Interviewer: The target is a nucleotidyltransferase domain-containing protein, with this sequence: MMKEGTVDPEVLEEIIRRIVACSNPEKIVLFGSGARGEMGPASDIDLLVIKSGEFDAGSLTEEIYMNLIGIGKAVDIIVISSLDMERFRNSPYFIVYPALQQGREVYHAGEVST

The starting nanobody, numbered sequentially along its chain, is: QVQLVESGGGLVQAGGSLRLSCAASGIVESIIRMGWYRQAPGKERELVAGIYIFSGSTYYADSVKGRFTISRDNAKNTVYLQMNSLKPEDTAVYYCAAHSLGPGPKKYWGQGTQVTVSS

The predicted pose of the binder on its target:
Amino acid sequence: MMKEGTVDPEVLEEIIRRIVACSNPEKIVLFGSGARGEMGPASDIDLLVIKSGEFDAGSLTEEIYMNLIGIGKAVDIIVISSLDMERFRNSPYFIVYPALQQGREVYHAGEVST
Amino acid sequence: QVQLVESGGGLVQAGGSLRLSCAASGIVESIIRMGWYRQAPGKERELVAGIYIFSGSTYYADSVKGRFTISRDNAKNTVYLQMNSLKPEDTAVYYCAAHSLGPGPKKYWGQGTQVTVSS
């Protein structure tokens, strides 16, 4: 039985597998109440999906949500491109890099993945 | 801090239309995505639609595609949900949400607005 307030590891692993299979991201970061161990019954699992290259963020978001049908948990997906990360790095209102470090990295694509 | 205020909910007959509005105020420059979620009694809160602020890219739950349209005001602080061809199954409390990537990334929620679709 998982501790109250945390994300069930088996559920999180399956969510990550589905996201990776359909979007091939560079990195996935768990943030919000799930990362802080403060989840309640109505809390979403908040994930930041970081992907390089050119893609439509809305279309990829829809594809990810379609692939999460049946998971049995509310999951909230934010897709960020490398271009958006660079835009945010230069803005006085975004502190993207420190904010990403405050979350918990739950997936990172490697050069060799075995 | 970001504050979200929804408006436009109400009672409507099936086949009708409603337009929801969500105005954001406060430190809005750090918002990267706004969207709509809904929760019916006894059900989990679910995605309805969203829009990425900088790209304008939109996405929808499959259950509302072709009937609902999310859009943003040119002023960039207000999003709308145009809800057409409403069904009794669309009855729920609709929540506006915004994701900020400022210091301490955070999701902000509005208080919700009731939409009731009678047959």

Designer: All structures and binding effects here are computed, not measured.

Interviewer: What does Y59H do in the binder's CDR2?

Designer: Y59 lies against the target's helical residues G58, T61, E62 and Y65. The mutant ranks better and becomes the parent. Histidine keeps those contacts except Y65. Elsewhere, binder Y37 settles against target D76 and binder P105 against target F31, while binder I32 leaves target F94. The smaller ring may let the nanobody seat more comfortably.

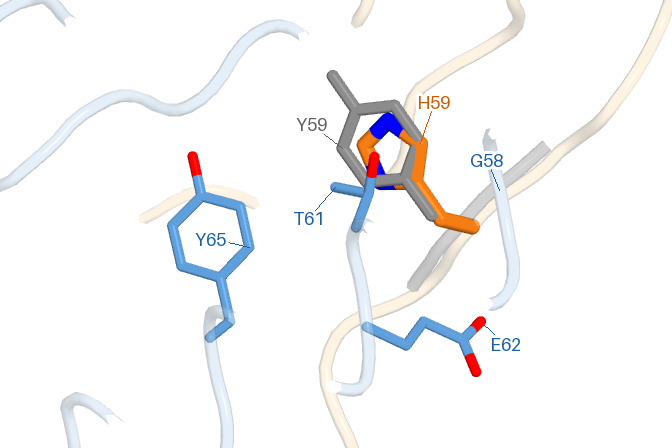
Binder mutation Y59H beside target G58, T61, E62 and Y65, with the old side chain gray, the new one orange and the target's residues blue. Only one of the repeated predictions is pictured each time, with dashes for its possible hydrogen bonds; the description keeps to bonds found in a majority of the models.

Interviewer: And S30N, in CDR1?

Designer: S30 rests on target F94. The mutant scores about level with the parent, which stays. Asparagine hydrogen-bonds to the backbone of target Y93 instead, perhaps an even trade.

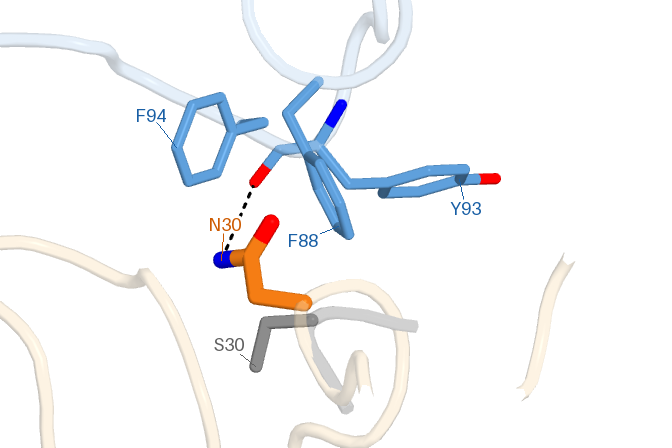
Binder mutation S30N near target F88, Y93 and F94.

Interviewer: What about its neighbor, with E29D?

Designer: E29 leans on target Y93 and hydrogen-bonds to it. Predicted binding is essentially unchanged, so E29 remains. The shorter aspartate keeps the contact without the bond, suggesting that the bond contributes little.

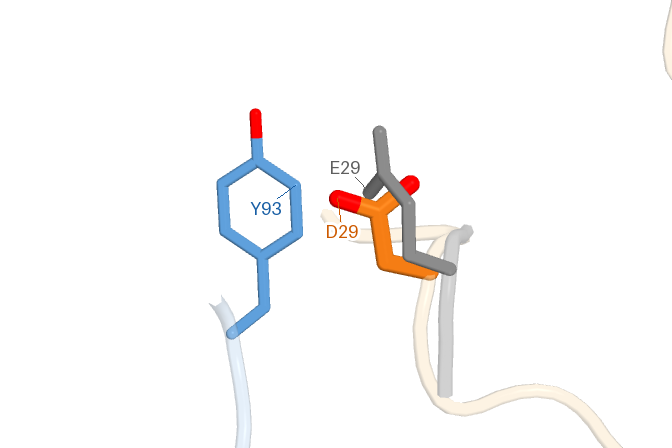
Binder mutation E29D beside target Y93.

Interviewer: How does S30D fare?

Designer: This again replaces the serine touching target F94. It ranks about the same and is not kept. Aspartate meets target F88 and Y93 and hydrogen-bonds to S91, so different small polar residues seem to serve equally here.

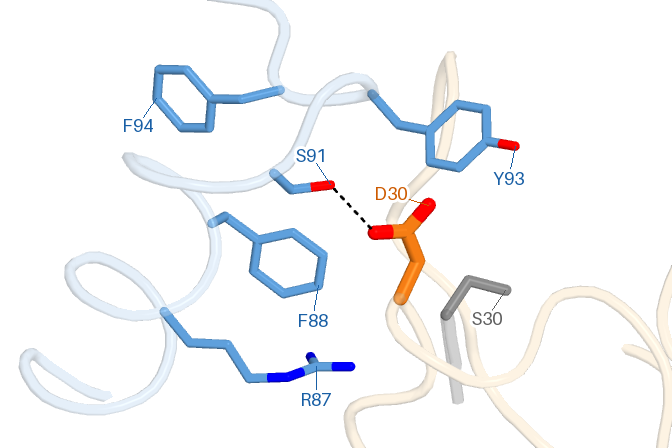
Binder mutation S30D near target F88, S91, Y93 and F94.

Interviewer: What happens with G104S in CDR3?

Designer: G104 only grazes target A99 and Q102. The ranking hardly moves, and glycine stays. Serine just brushes A99, probably too lightly to matter, and binder I32 picks up target I80 to no evident benefit.

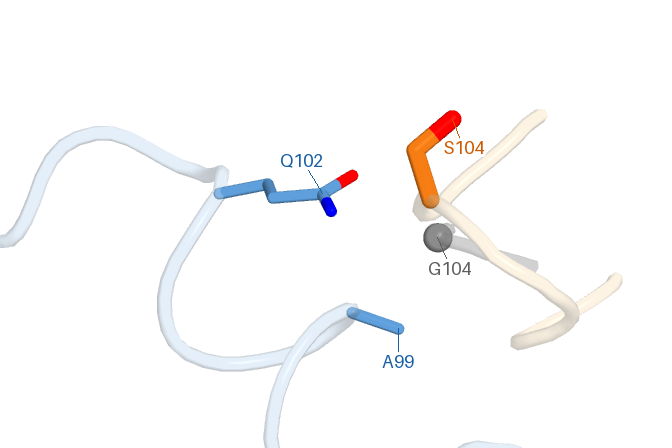
Binder mutation G104S near target A99 and Q102.

Interviewer: And H99Y, in the same loop?

Designer: H99 hydrogen-bonds to D76 and sits against I78, both on a target strand. The mutant is predicted to bind worse and is dropped. Tyrosine keeps I78 and reaches target F31, but loses the bond to D76. The added packing apparently cannot replace a well-placed polar partner for that acid.

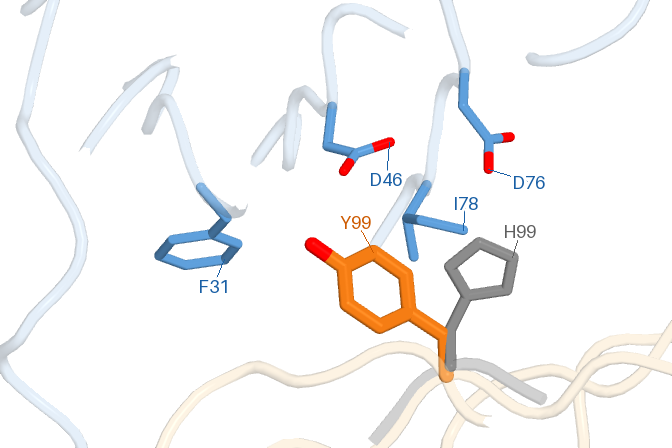
Binder mutation H99Y among target F31, D46, D76 and I78.

Interviewer: What does L101R do, further along CDR3?

Designer: L101 nestles against target F88. Arginine is predicted to destabilize the complex severely, so leucine stays. The mutant has no reliable modelled placement from which to read contacts. A long, charged side chain plausibly suits this hydrophobic spot poorly.

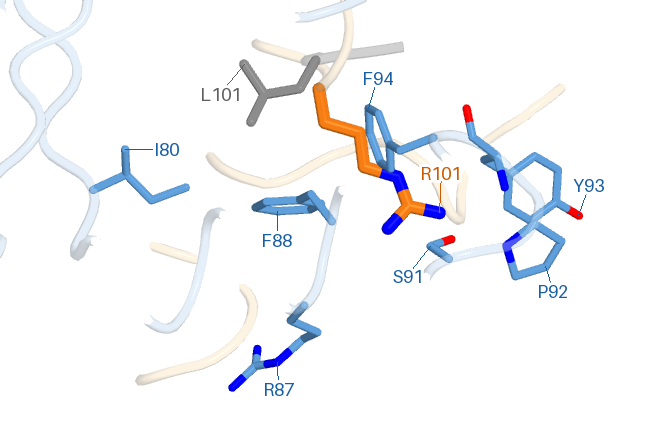
Binder mutation L101R, laid onto the parent's pose, near target I80, F88 and F94.

Interviewer: How about S57E in CDR2?

Designer: S57 hydrogen-bonds to target D56 and the backbone of G58. The mutant scores below the parent and is set aside. Glutamate touches target D56 and A57 and bonds to the A57 backbone, but its negative charge sits close to that of D56. Repulsion and the loss of serine's bonds are the likely costs.

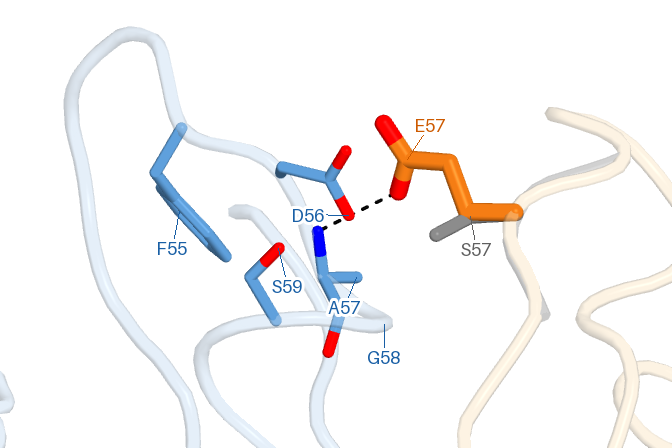
Binder mutation S57E beside target D56, A57 and G58.

Interviewer: And R33G in CDR1?

Designer: R33 forms a salt bridge with target D76 and a hydrogen bond to the I77 backbone. This mutant ranks far worse and is discarded. Its position on the target is too uncertain to interpret. Glycine removes both charge and bulk and may loosen the loop, and these effects cannot be separated.

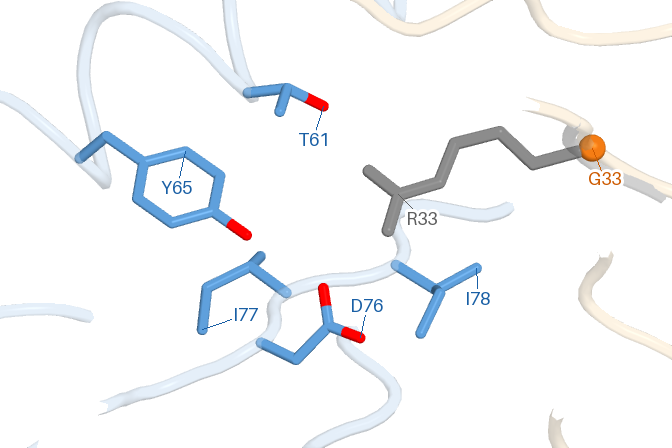
Binder mutation R33G, laid onto the parent's pose, near target D76, I77 and I78.

Interviewer: What comes of Y52H in CDR2?

Designer: Y52 fits against target A57, G58 and V79, and hydrogen-bonds to T61 and the V79 backbone. The mutant scores far below the parent, so tyrosine stays. Histidine retains only the A57 contact and the backbone bond. It is probably too short to fill the space between helix and strand while reaching T61.

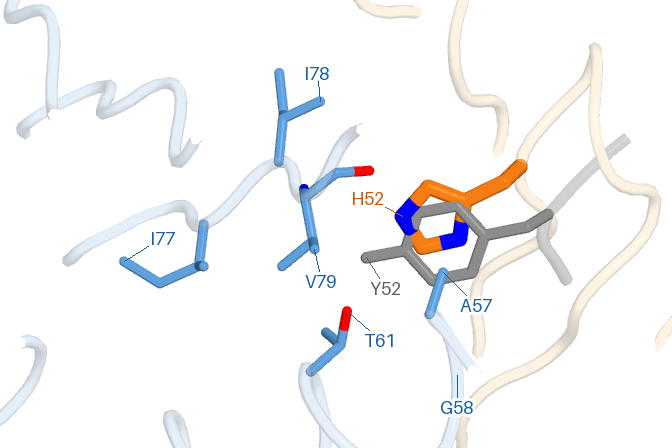
Binder mutation Y52H among target A57, G58, T61 and V79.

Interviewer: What if the charge at binder position 29 is reversed, with E29R?

Designer: That replaces the glutamate bonded to and resting on target Y93. It makes no appreciable predicted difference, and the parent stands. Arginine only skims target Y93 and F94, and binder P105 loses target F31. Charge seems unimportant at this position.

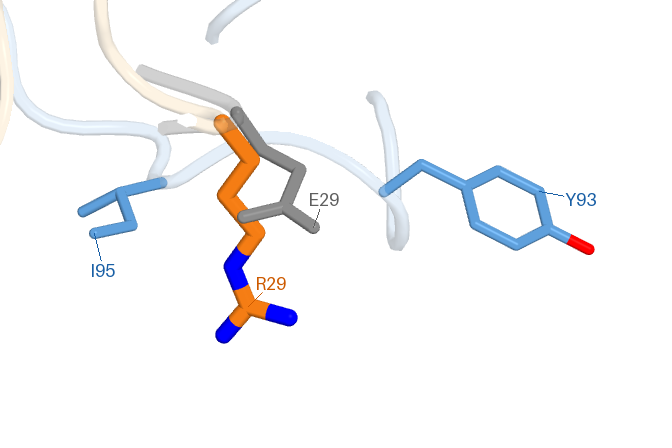
Binder mutation E29R near target Y93 and I95.

Interviewer: And K106Y in CDR3?

Designer: K106 makes only glancing contact with target F31. The mutation is predicted to stabilize the complex, and the new parent carries it along with Y59H. Tyrosine lies against target F31 and D46, and binder F54 gains target D84. Binder P105 leaves F31, and binder R33 loses its bonds to target D76 and I77. The ring's broader contact may outweigh those losses, which also suggests that R33 offers more than its salt bridge.

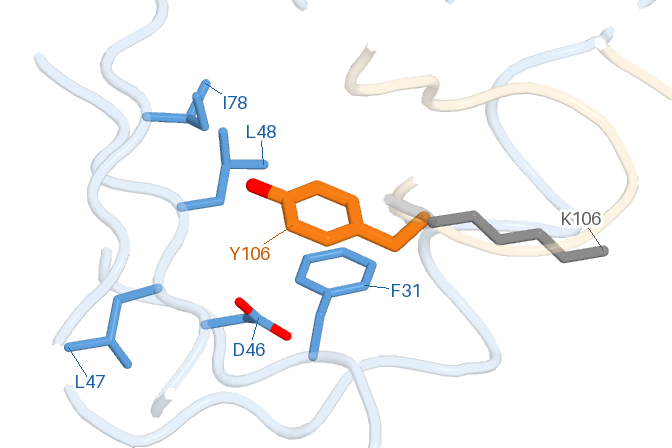
Binder mutation K106Y beside target F31, D46 and I78.

Interviewer: How does G104S behave in this parent?

Designer: Here the backbone of G104 hydrogen-bonds to target Q102. The mutant ranks worse, so glycine is retained. Serine hardly reaches Q102, and binder L101 loses target F88, although binder R33 recovers its bonds. The loop may now depend on glycine's flexibility, which would explain why a previously neutral mutation has a cost.

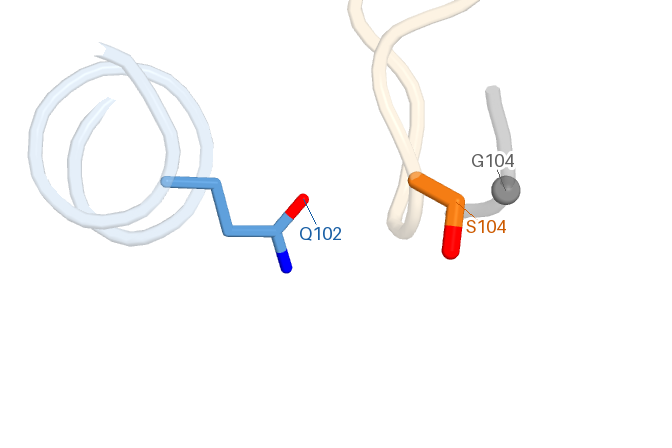
Binder mutation G104S beside target Q102.

Interviewer: What about restoring the starting residue with H59Y?

Designer: H59 contacts target G58, T61 and E62. The reversion is predicted to bind far worse, and histidine stays. Tyrosine touches the same residues, so local contacts do not explain it. Elsewhere, binder R33 regains its bonds and binder Y106 reaches target I78, but binder F54 loses target D84 and R87, and binder L101 loses target M85. The larger ring may shift the nanobody away from that helix.

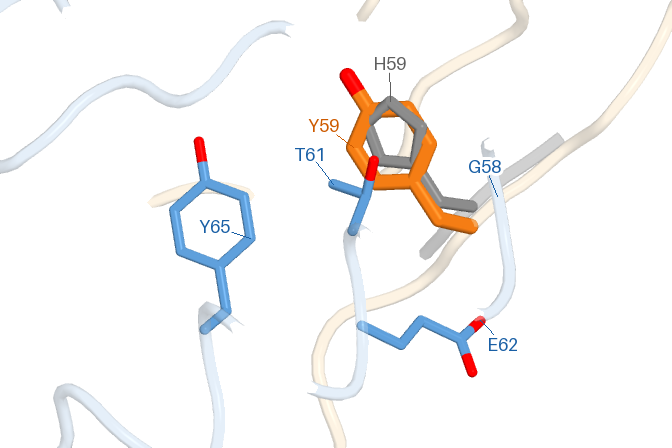
Binder mutation H59Y beside target G58, T61, E62 and Y65.

Interviewer: And I27F in CDR1?

Designer: I27 has no lasting contact with the target. The mutant scores on a par with the parent and is not adopted. Phenylalanine reaches target F94, but packing there seems to add little.

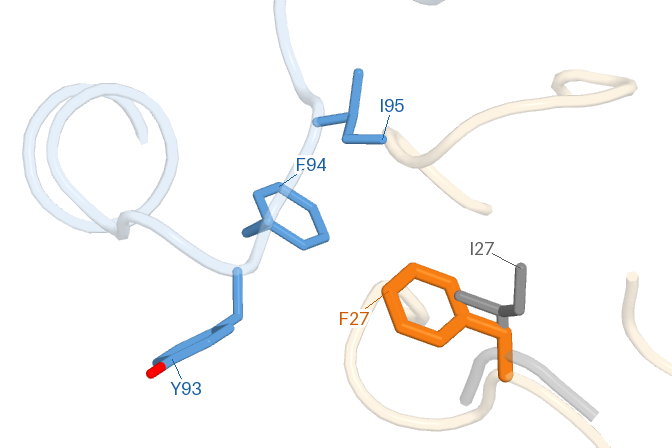
Binder mutation I27F near target Y93, F94 and I95.

Interviewer: What does Y52D do?

Designer: It removes the tyrosine that touches target A57, G58 and V79 and bonds to T61 and the V79 backbone. The mutant ranks far worse and is rejected. Aspartate scarcely contacts V79, and binder F54 loses target R87 while binder L101 gains target F31. As with histidine, the likely problem is losing tyrosine's size and reach.

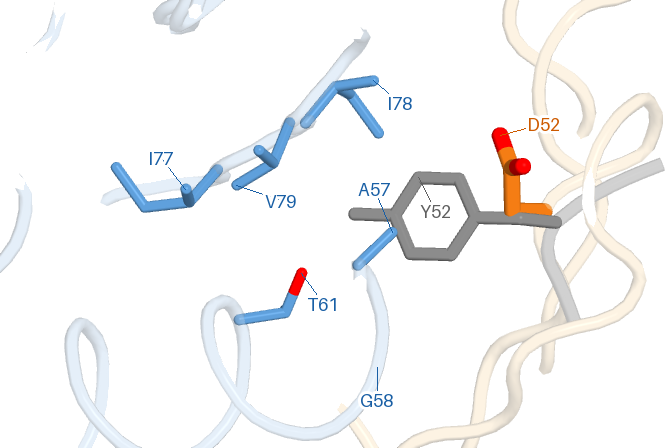
Binder mutation Y52D among target A57, G58, T61 and V79.

Interviewer: Which design comes out best overall?

Designer: The one carrying Y59H and K106Y. It ranks far better than the start and has a confidently predicted interface. Its sequence is: QVQLVESGGGLVQAGGSLRLSCAASGIVESIIRMGWYRQAPGKERELVAGIYIFSGSTHYADSVKGRFTISRDNAKNTVYLQMNSLKPEDTAVYYCAAHSLGPGPYKYWGQGTQVTVSS

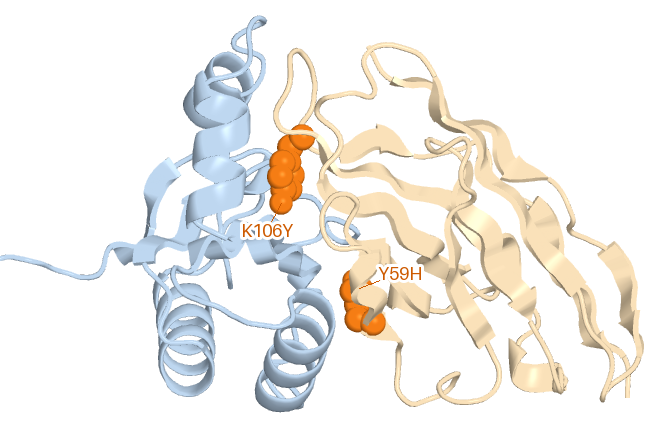
The final complex, with the target pale blue, the binder pale orange and the side chains of binder mutations Y59H and K106Y as orange spheres.

Interviewer: So what does this target want from a binder?

Designer: The predictions favor tyrosine at binder position 52, spanning target T61 and V79, with histidine rather than tyrosine at 59 and a small hydrogen-bonding serine at 57. They favor arginine at 33, which ends up against target I78, and histidine at 99 as a partner for target D76. In CDR3 they also favor hydrophobic leucine at 101 against target M85 and F88, tyrosine at 106 against target F31 and D46, and glycine at 104 alongside that tyrosine.

Binder F54 contacts the helix bearing target F88, and binder K107 pairs with target D44, D46 and D76, though neither is tested by mutation. Binder positions 27, 29 and 30 tolerate the changes tried without gaining from them. The predictions argue against shortening the binder's side chain at 33 or 52, putting arginine at 101 or tyrosine at 99, and placing an acid beside target D56.